# Editing an antibody Fv against human Protein FAN (NSMAF)

Target, human Protein FAN: NISEKLHMECKAEMVTPLVTNPGHVCITDTNLYFQPLNGYPKPVVQITLQDVRRIYKRRHGLMPLGLEVFCTEDDLCSDIYLKFYEPQDRDDLYFYIA

Starting Fv, heavy and light chains each numbered sequentially: VH: EVQLVESGGGLVQPGGSLRLSCAASGFTFSSYYMNWVRQAPGKGLEWVSVISGSGDYTYYADSVKGRFTISRDNSKNTLYLQMNSLRAEDTAVYYCAKGYEVGDTYEFDYWGQGTMVTVSS VL: DIQMTQSPSSLSASVGDRVTITCRASQSISDYLNWYQQKPGKAPKLLIYAASSLQSGVPSRFSGSGSGTDFTLTISSLQPEDFATYYCQQDYSYLTFGQGTRLEIK

A model of the two together, with the target as the first chain:
Amino acid sequence: NISEKLHMECKAEMVTPLVTNPGHVCITDTNLYFQPLNGYPKPVVQITLQDVRRIYKRRHGLMPLGLEVFCTEDDLCSDIYLKFYEPQDRDDLYFYIA
Amino acid sequence: EVQLVESGGGLVQPGGSLRLSCAASGFTFSSYYMNWVRQAPGKGLEWVSVISGSGDYTYYADSVKGRFTISRDNSKNTLYLQMNSLRAEDTAVYYCAKGYEVGDTYEFDYWGQGTMVTVSS
Amino acid sequence: DIQMTQSPSSLSASVGDRVTITCRASQSISDYLNWYQQKPGKAPKLLIYAASSLQSGVPSRFSGSGSGTDFTLTISSLQPEDFATYYCQQDYSYLTFGQGTRLEIK
């Protein structure tokens, strides 16, 4: 969307039960994007911020690096878990969504 | 009420080994990270090690890495610390401490009374 | 490896005094800081978490403030039972304690 304003971008990993995918997280006025690194099979994940039902900061191995994003319960929005490399990046993203 | 009772401390020679236990009651033991924190006589607190509720995650202070092993038995509500290759500087009171997560903070909300470990010739 | 440095190492004060103890982190730790009280021969007791939140059952004369690298614990009107050693502890990157501040009551 050409009207979207980019607020931040950082490195992160998307953690799933089967795999952990490194990539980039972006947040705009309206969406959260996760772009996996080149050469991996998964598509860009896009979550409309209006569909975010709950968001929780989590400790990942005792480090404050995890963020769980819970979406509405329809087929178009999946819950995701992001693991950041720096606590400040996780906290900044939490601030924009909350 | 939450209770943590440490045992297994004693006198040991340098290079020796000792196993500490902490009996837990009054909470769902398997739901919480558990910790060992030590305090040398007349000195401040030093965090030693942590283990997750399931036991899948462990981490150690640099001063004890490779010598100490934290473990737990959730069926017995008991936390353990196996201490090998003991040194004089390991002399301390060892506390069992319950980890508690409130939101994004991690603190030690309940502590045992400690067990004394003395490493000397 | 985050170092926590407390000041002063010890202090003496009278009942009714306002007492301030400081804790400095070697890097920014946001508000990931806890304060504990330890009386002689006893295990430590949590007073303050998340820099400024008062633990249940702790008297309101205790307060915490700060964020980033500089934090304070304040006792607004010192009581005889507040004789103790006080420790800060960061939970930003693993766990480390400050070296402690011993509070003596005149």

All structures and binding effects described here were computed with a model rather than measured.

## Heavy tyrosine 57 to serine, light serine 93 to arginine

These two edits left predicted affinity about level with the starting design, which remained the reference. Light Arg93 kept the serine's contact with target Met63 and added a salt bridge to target Glu86. Heavy Ser57 lost the tyrosine's contacts with target Gly61 and Leu62, although heavy Tyr33 and Tyr59 gained contacts there. A gain on one chain may have offset a loss on the other.

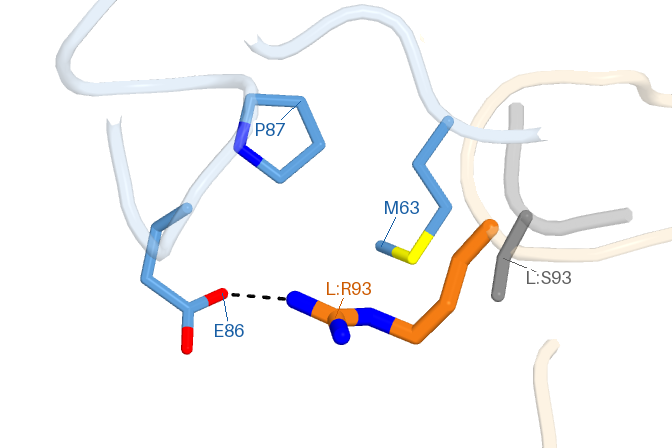
Light serine 93 (gray) to arginine (orange), with target Met63, Glu86 and Pro87 in blue. Only one of the repeated predictions is pictured each time, with dashes for its possible hydrogen bonds; the text follows the consensus of the predictions, so the two can differ.

## Heavy tyrosine 33 to isoleucine

Predicted affinity fell with this edit, and it was dropped. The tyrosine had rested against target Leu62, which the shorter, branched isoleucine only grazed. Heavy Tyr59 gained contacts with target Gly61 and Leu62, while heavy Glu101 lost its contact with target Arg59. Hydrophobic character alone seemed insufficient at heavy position 33, perhaps because the ring's reach mattered.

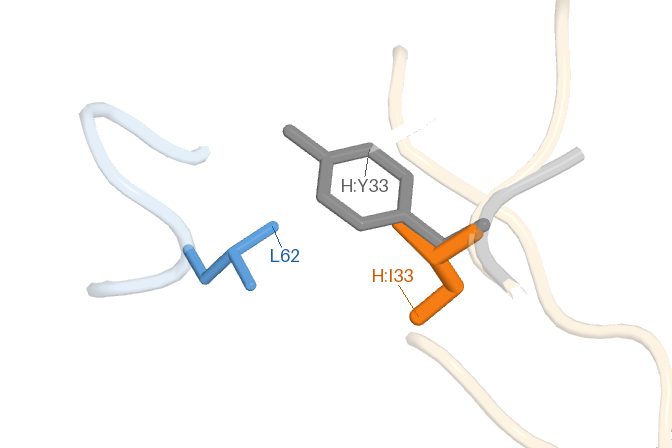
Heavy tyrosine 33 to isoleucine, beside target Leu62.

## Heavy glycine 99 to aspartate, heavy tyrosine 100 to isoleucine

The variant underperformed the reference in silico by a wide margin and was discarded. Neither original residue had held a consistent target contact, yet the edited Fv could not be placed reliably. The effect may have been indirect, through the shape of CDR-H3, since glycine allows backbone conformations and tight spaces that other residues do not.

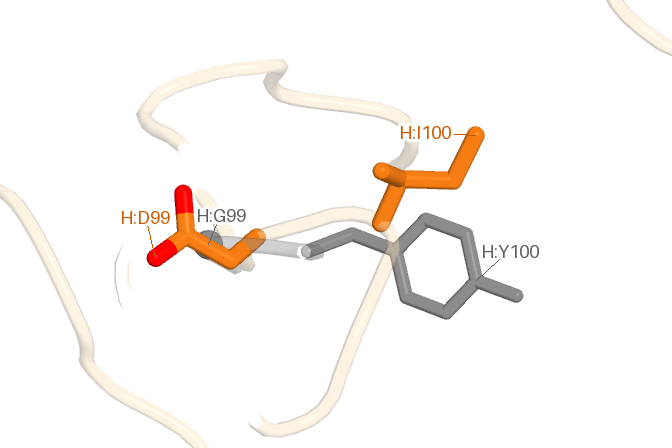
Heavy glycine 99 to aspartate and tyrosine 100 to isoleucine, with the old binder overlaid on the new pose.

## Heavy tyrosine 100 to isoleucine

Alone, this edit made little difference to predicted binding, so the reference stood. Neither side chain engaged the target consistently, though heavy Asp104 gained a salt bridge to target Arg59. The preceding large loss therefore probably came from heavy Asp99, either alone or in combination with the isoleucine.

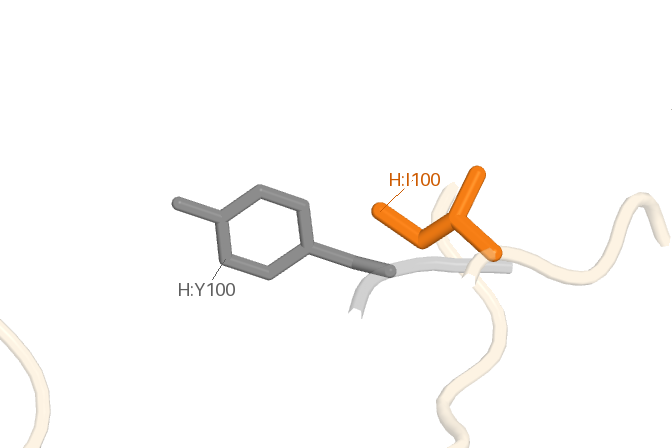
Heavy tyrosine 100 to isoleucine, with no target residue near enough to draw.

## Heavy aspartate 56 to glycine, light tyrosine 92 to tryptophan, light serine 93 to arginine

Predicted binding was much stronger, and all three edits entered the reference. Light Tyr92 had contacted only target Pro87, whereas the larger tryptophan spread across target Pro64, Pro87, Gln88 and Asp91, spanning a loop and a helix. Proline rings offer good nonpolar surfaces for an indole. Light Arg93 again lay against target Met63 and paired with target Glu86, and light Tyr94 gained a backbone hydrogen bond with target Leu62.

Heavy position 56 had no lasting contact before or after. Because the arginine had already appeared in a neutral variant, the tryptophan was a plausible contributor, but no edit was isolated.

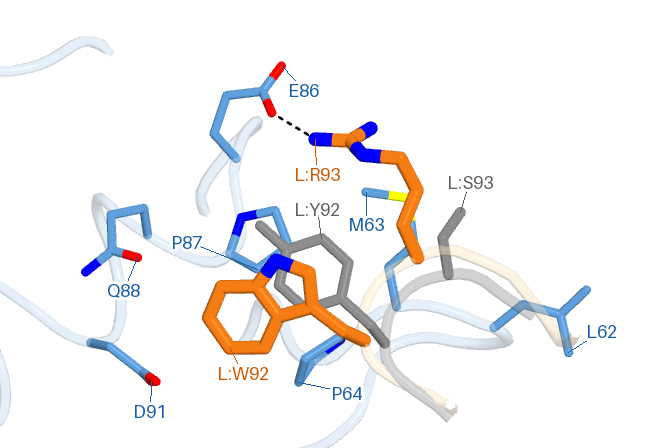
Light tyrosine 92 to tryptophan and serine 93 to arginine, among target residues including Met63, Pro64, Glu86, Pro87, Gln88 and Asp91.

## Heavy valine 50 to alanine, heavy tyrosine 57 to tryptophan

Predicted affinity rose slightly, making this variant the reference. Heavy Ala50 still met target Leu62, as the valine had. Heavy Tyr57 had by then only skimmed target Gly61 and Leu62, and the tryptophan made no persistent contact. These contacts did not explain the small gain.

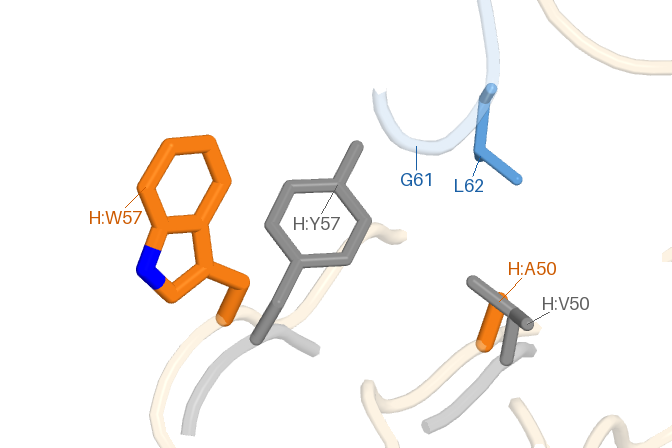
Heavy valine 50 to alanine and tyrosine 57 to tryptophan, with target Gly61 and Leu62.

## Light serine 30 to asparagine

The edit was roughly neutral in silico and was not kept. The serine had only brushed target Asp91, while the longer asparagine hydrogen-bonded to it. Elsewhere, light Tyr94 lost contact with target Met63. A new hydrogen bond often replaces bonds to water, which may be why this one brought no net benefit.

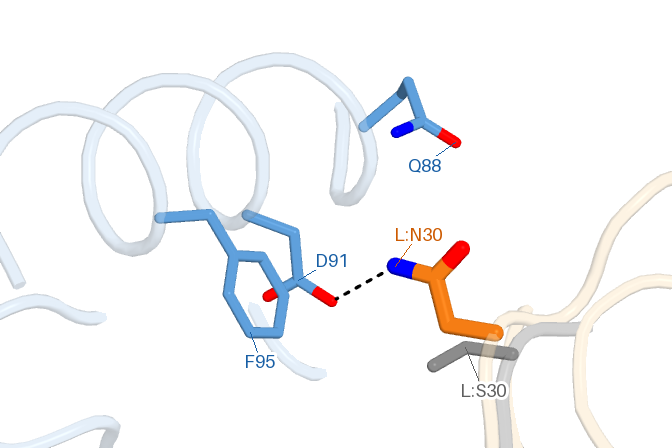
Light serine 30 to asparagine, near target Gln88, Asp91 and Phe95.

## Heavy tryptophan 57 to serine, heavy glutamate 101 to serine, heavy valine 102 to tryptophan

Together these edits were expected to reduce affinity sharply, and none was adopted. Of the original residues, only heavy Glu101 had a regular target partner, Arg59. The model found no dependable placement for the variant, so its contacts could not be read. Losing the glutamate or fitting a bulky indole into CDR-H3 might have disturbed the loop, but the causes could not be separated.

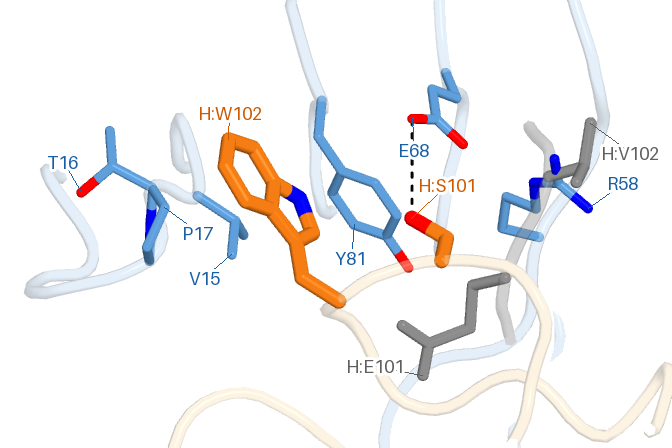
Heavy valine 102 to tryptophan and glutamate 101 to serine, with the old binder overlaid on the new pose and target residues including Arg58, Glu68 and Tyr81.

## Heavy threonine 105 to tryptophan, light arginine 93 to isoleucine

With this pair, predicted binding was weaker, and the reference was retained. Heavy Trp105 stayed at the fringe of target Arg59, like the threonine. Light Ile93 contacted target Met63 and Pro87 but could not form the salt bridge to target Glu86. That lost charge pair was a likely explanation, although a cost from the tryptophan's bulk remained possible.

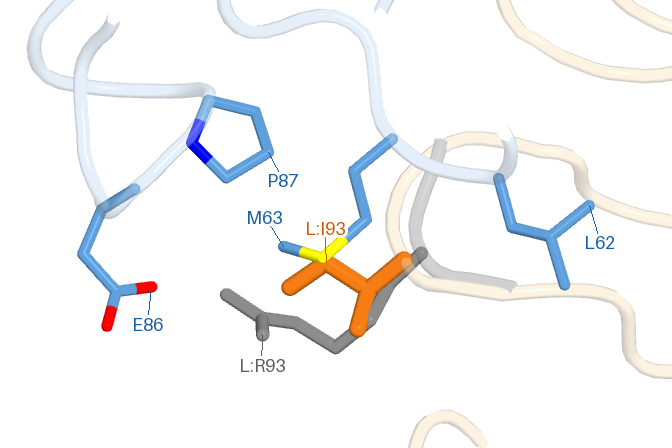
Light arginine 93 to isoleucine, with target Leu62, Met63, Glu86 and Pro87.

## Heavy tryptophan 57 to glutamate, heavy tyrosine 100 to aspartate, light aspartate 31 to glutamate

Predicted affinity held about steady, and the edits were set aside. Heavy Glu57 came just within reach of target Gly61, while the other two positions still lacked stable contacts. Heavy Tyr59 gained contact with target Gly61, heavy Ala50 lost target Leu62, and light Asp91 lost its salt bridge to target Arg59. The acidic side chains were probably tolerated because they scarcely engaged the target in this pose.

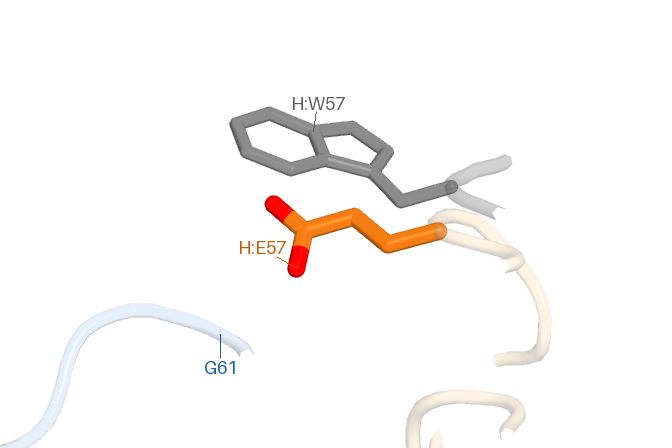
Heavy tryptophan 57 to glutamate, near target Gly61.

## Heavy tryptophan 57 to serine, heavy glycine 103 to aspartate

This variant roughly matched the reference in silico and did not replace it. Heavy position 57 remained without a regular partner. Heavy Asp103 made only marginal contact with target Arg59 and formed no salt bridge, suggesting that merely bringing opposite charges near each other was not enough.

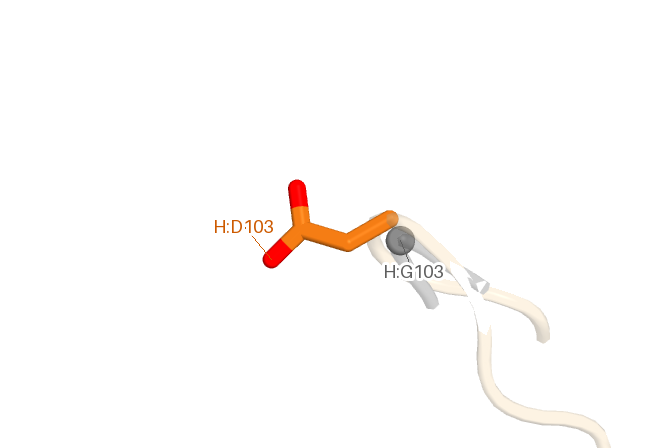
Heavy glycine 103 to aspartate, with no target residue drawn.

## Heavy tryptophan 57 to serine, heavy valine 102 to tyrosine

The pair outperformed the reference in silico and was carried forward. Heavy Tyr102 lay against target Arg58, where the valine had made no sustained contact. Aromatic rings suit arginine's flat, charged end. Heavy Ser57 stayed disengaged, and light Asp91 lost its salt bridge to target Arg59.

The new contact made the tyrosine an appealing explanation, though it was not tested alone. Tryptophan at the same position had belonged to a far poorer variant, so an aromatic ring there was no guarantee.

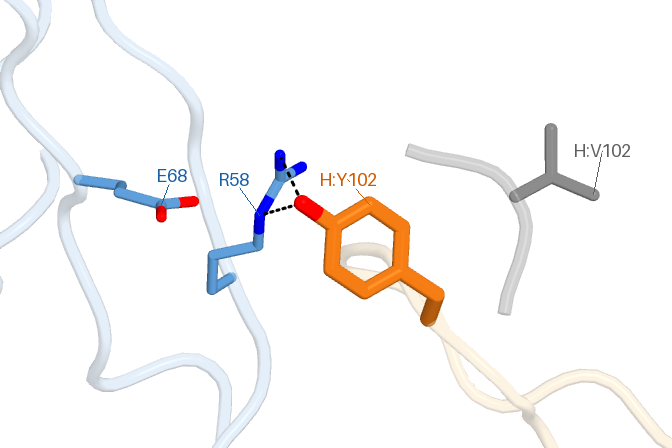
Heavy valine 102 to tyrosine near target Arg58 and Glu68, with the old binder overlaid on the new pose.

## Heavy tyrosine 100 to serine, heavy glutamate 101 to tyrosine, heavy tyrosine 102 to valine

Predicted affinity fell, leaving the reference unchanged. In that reference, CDR-H3 contacts had shifted: heavy Tyr100 now leaned on target Arg59 and hydrogen-bonded to the backbone of target Gly61, while heavy Glu101 had disengaged. In the variant, heavy Ser100 lost both interactions and heavy Tyr101 took them over.

Heavy Val102, however, gave up target Arg58, and light Tyr94 lost its backbone hydrogen bond with target Leu62. Either loss may have contributed. The restored salt bridge between light Asp91 and target Arg59 evidently did not compensate.

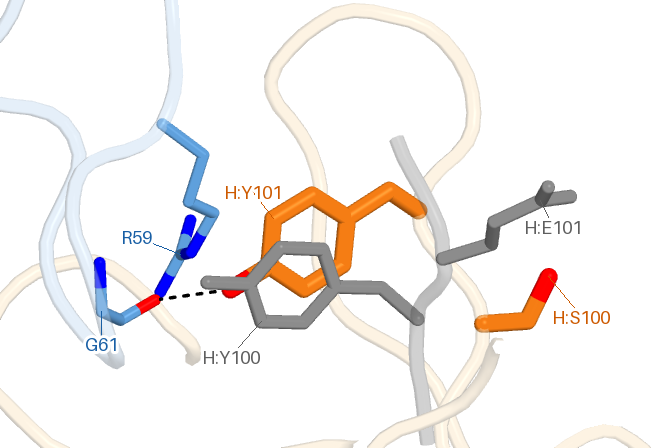
Heavy glutamate 101 to tyrosine and tyrosine 100 to serine near target Arg59 and Gly61, with the old binder overlaid on the new pose.

## Heavy asparagine 35 to serine, heavy tyrosine 102 to valine

Predicted binding was essentially unchanged, and neither edit was kept. Heavy position 35 had no consistent target contact with either residue, and heavy Val102 only grazed target Arg58. Unless the serine compensated indirectly, the ring at heavy position 102 mattered less than the earlier gain had suggested.

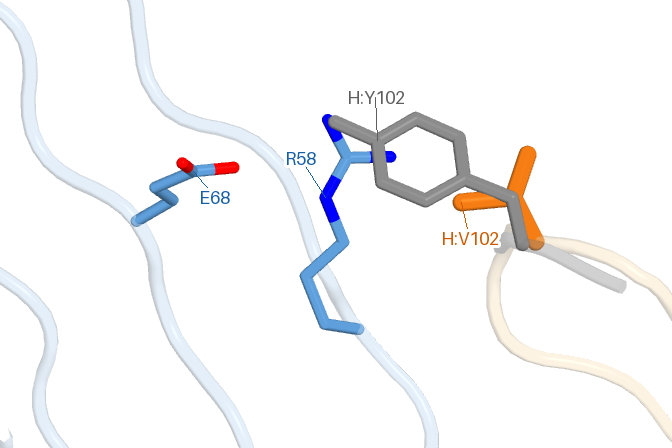
Heavy tyrosine 102 to valine, with target Arg58 and Glu68.

## The final design and what the predictions favored

The best design was the variant that introduced heavy Ser57 and Tyr102 together. It also carried heavy Ala50 and Gly56 and light Trp92 and Arg93, and its predicted binding was much stronger than that of the starting Fv, with a confidently modelled interface.

Final Fv: VH: EVQLVESGGGLVQPGGSLRLSCAASGFTFSSYYMNWVRQAPGKGLEWVSAISGSGGSTYYADSVKGRFTISRDNSKNTLYLQMNSLRAEDTAVYYCAKGYEYGDTYEFDYWGQGTMVTVSS VL: DIQMTQSPSSLSASVGDRVTITCRASQSISDYLNWYQQKPGKAPKLLIYAASSLQSGVPSRFSGSGSGTDFTLTISSLQPEDFATYYCQQDWRYLTFGQGTRLEIK

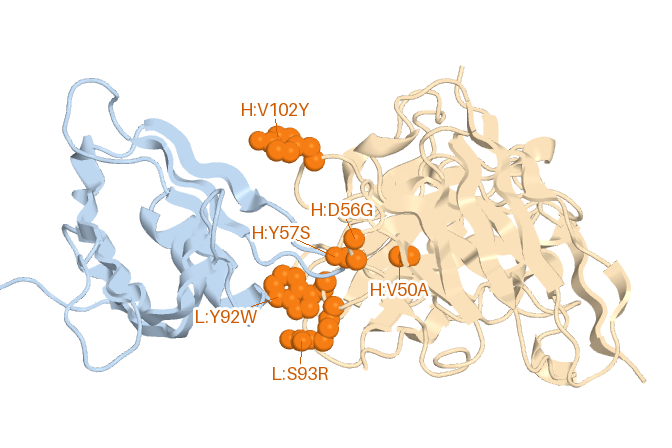
The final complex, with the target pale blue, the binder pale orange and side chains that differ from the start as orange spheres.

The predictions favored aromatic side chains around the target segment from Arg58 to Pro64. Heavy Tyr33, Trp47, Tyr59, Tyr100 and Tyr106 and light Tyr94 surrounded target Arg59, Gly61 and Leu62, while heavy Tyr102 added a possibly dispensable contact with target Arg58. Heavy Gly103, heavy Asp104 and light Asp91 held target Arg59 through backbone hydrogen bonds.

Toward the target helix, the favored combination was a broad aromatic at light position 92 and a long, positive side chain at light position 93 for target Glu86. Target Arg90 was met by acidic heavy Asp104 and hydrogen-bonding light Tyr32, neither of which was varied. Heavy position 57 tolerated very different side chains.

The predictions argued against isoleucine at heavy position 33 and probably against aspartate at heavy position 99. Less certainly, because the edits came in groups, they disfavored removing the charge at light position 93 or changing several neighbouring CDR-H3 residues at once.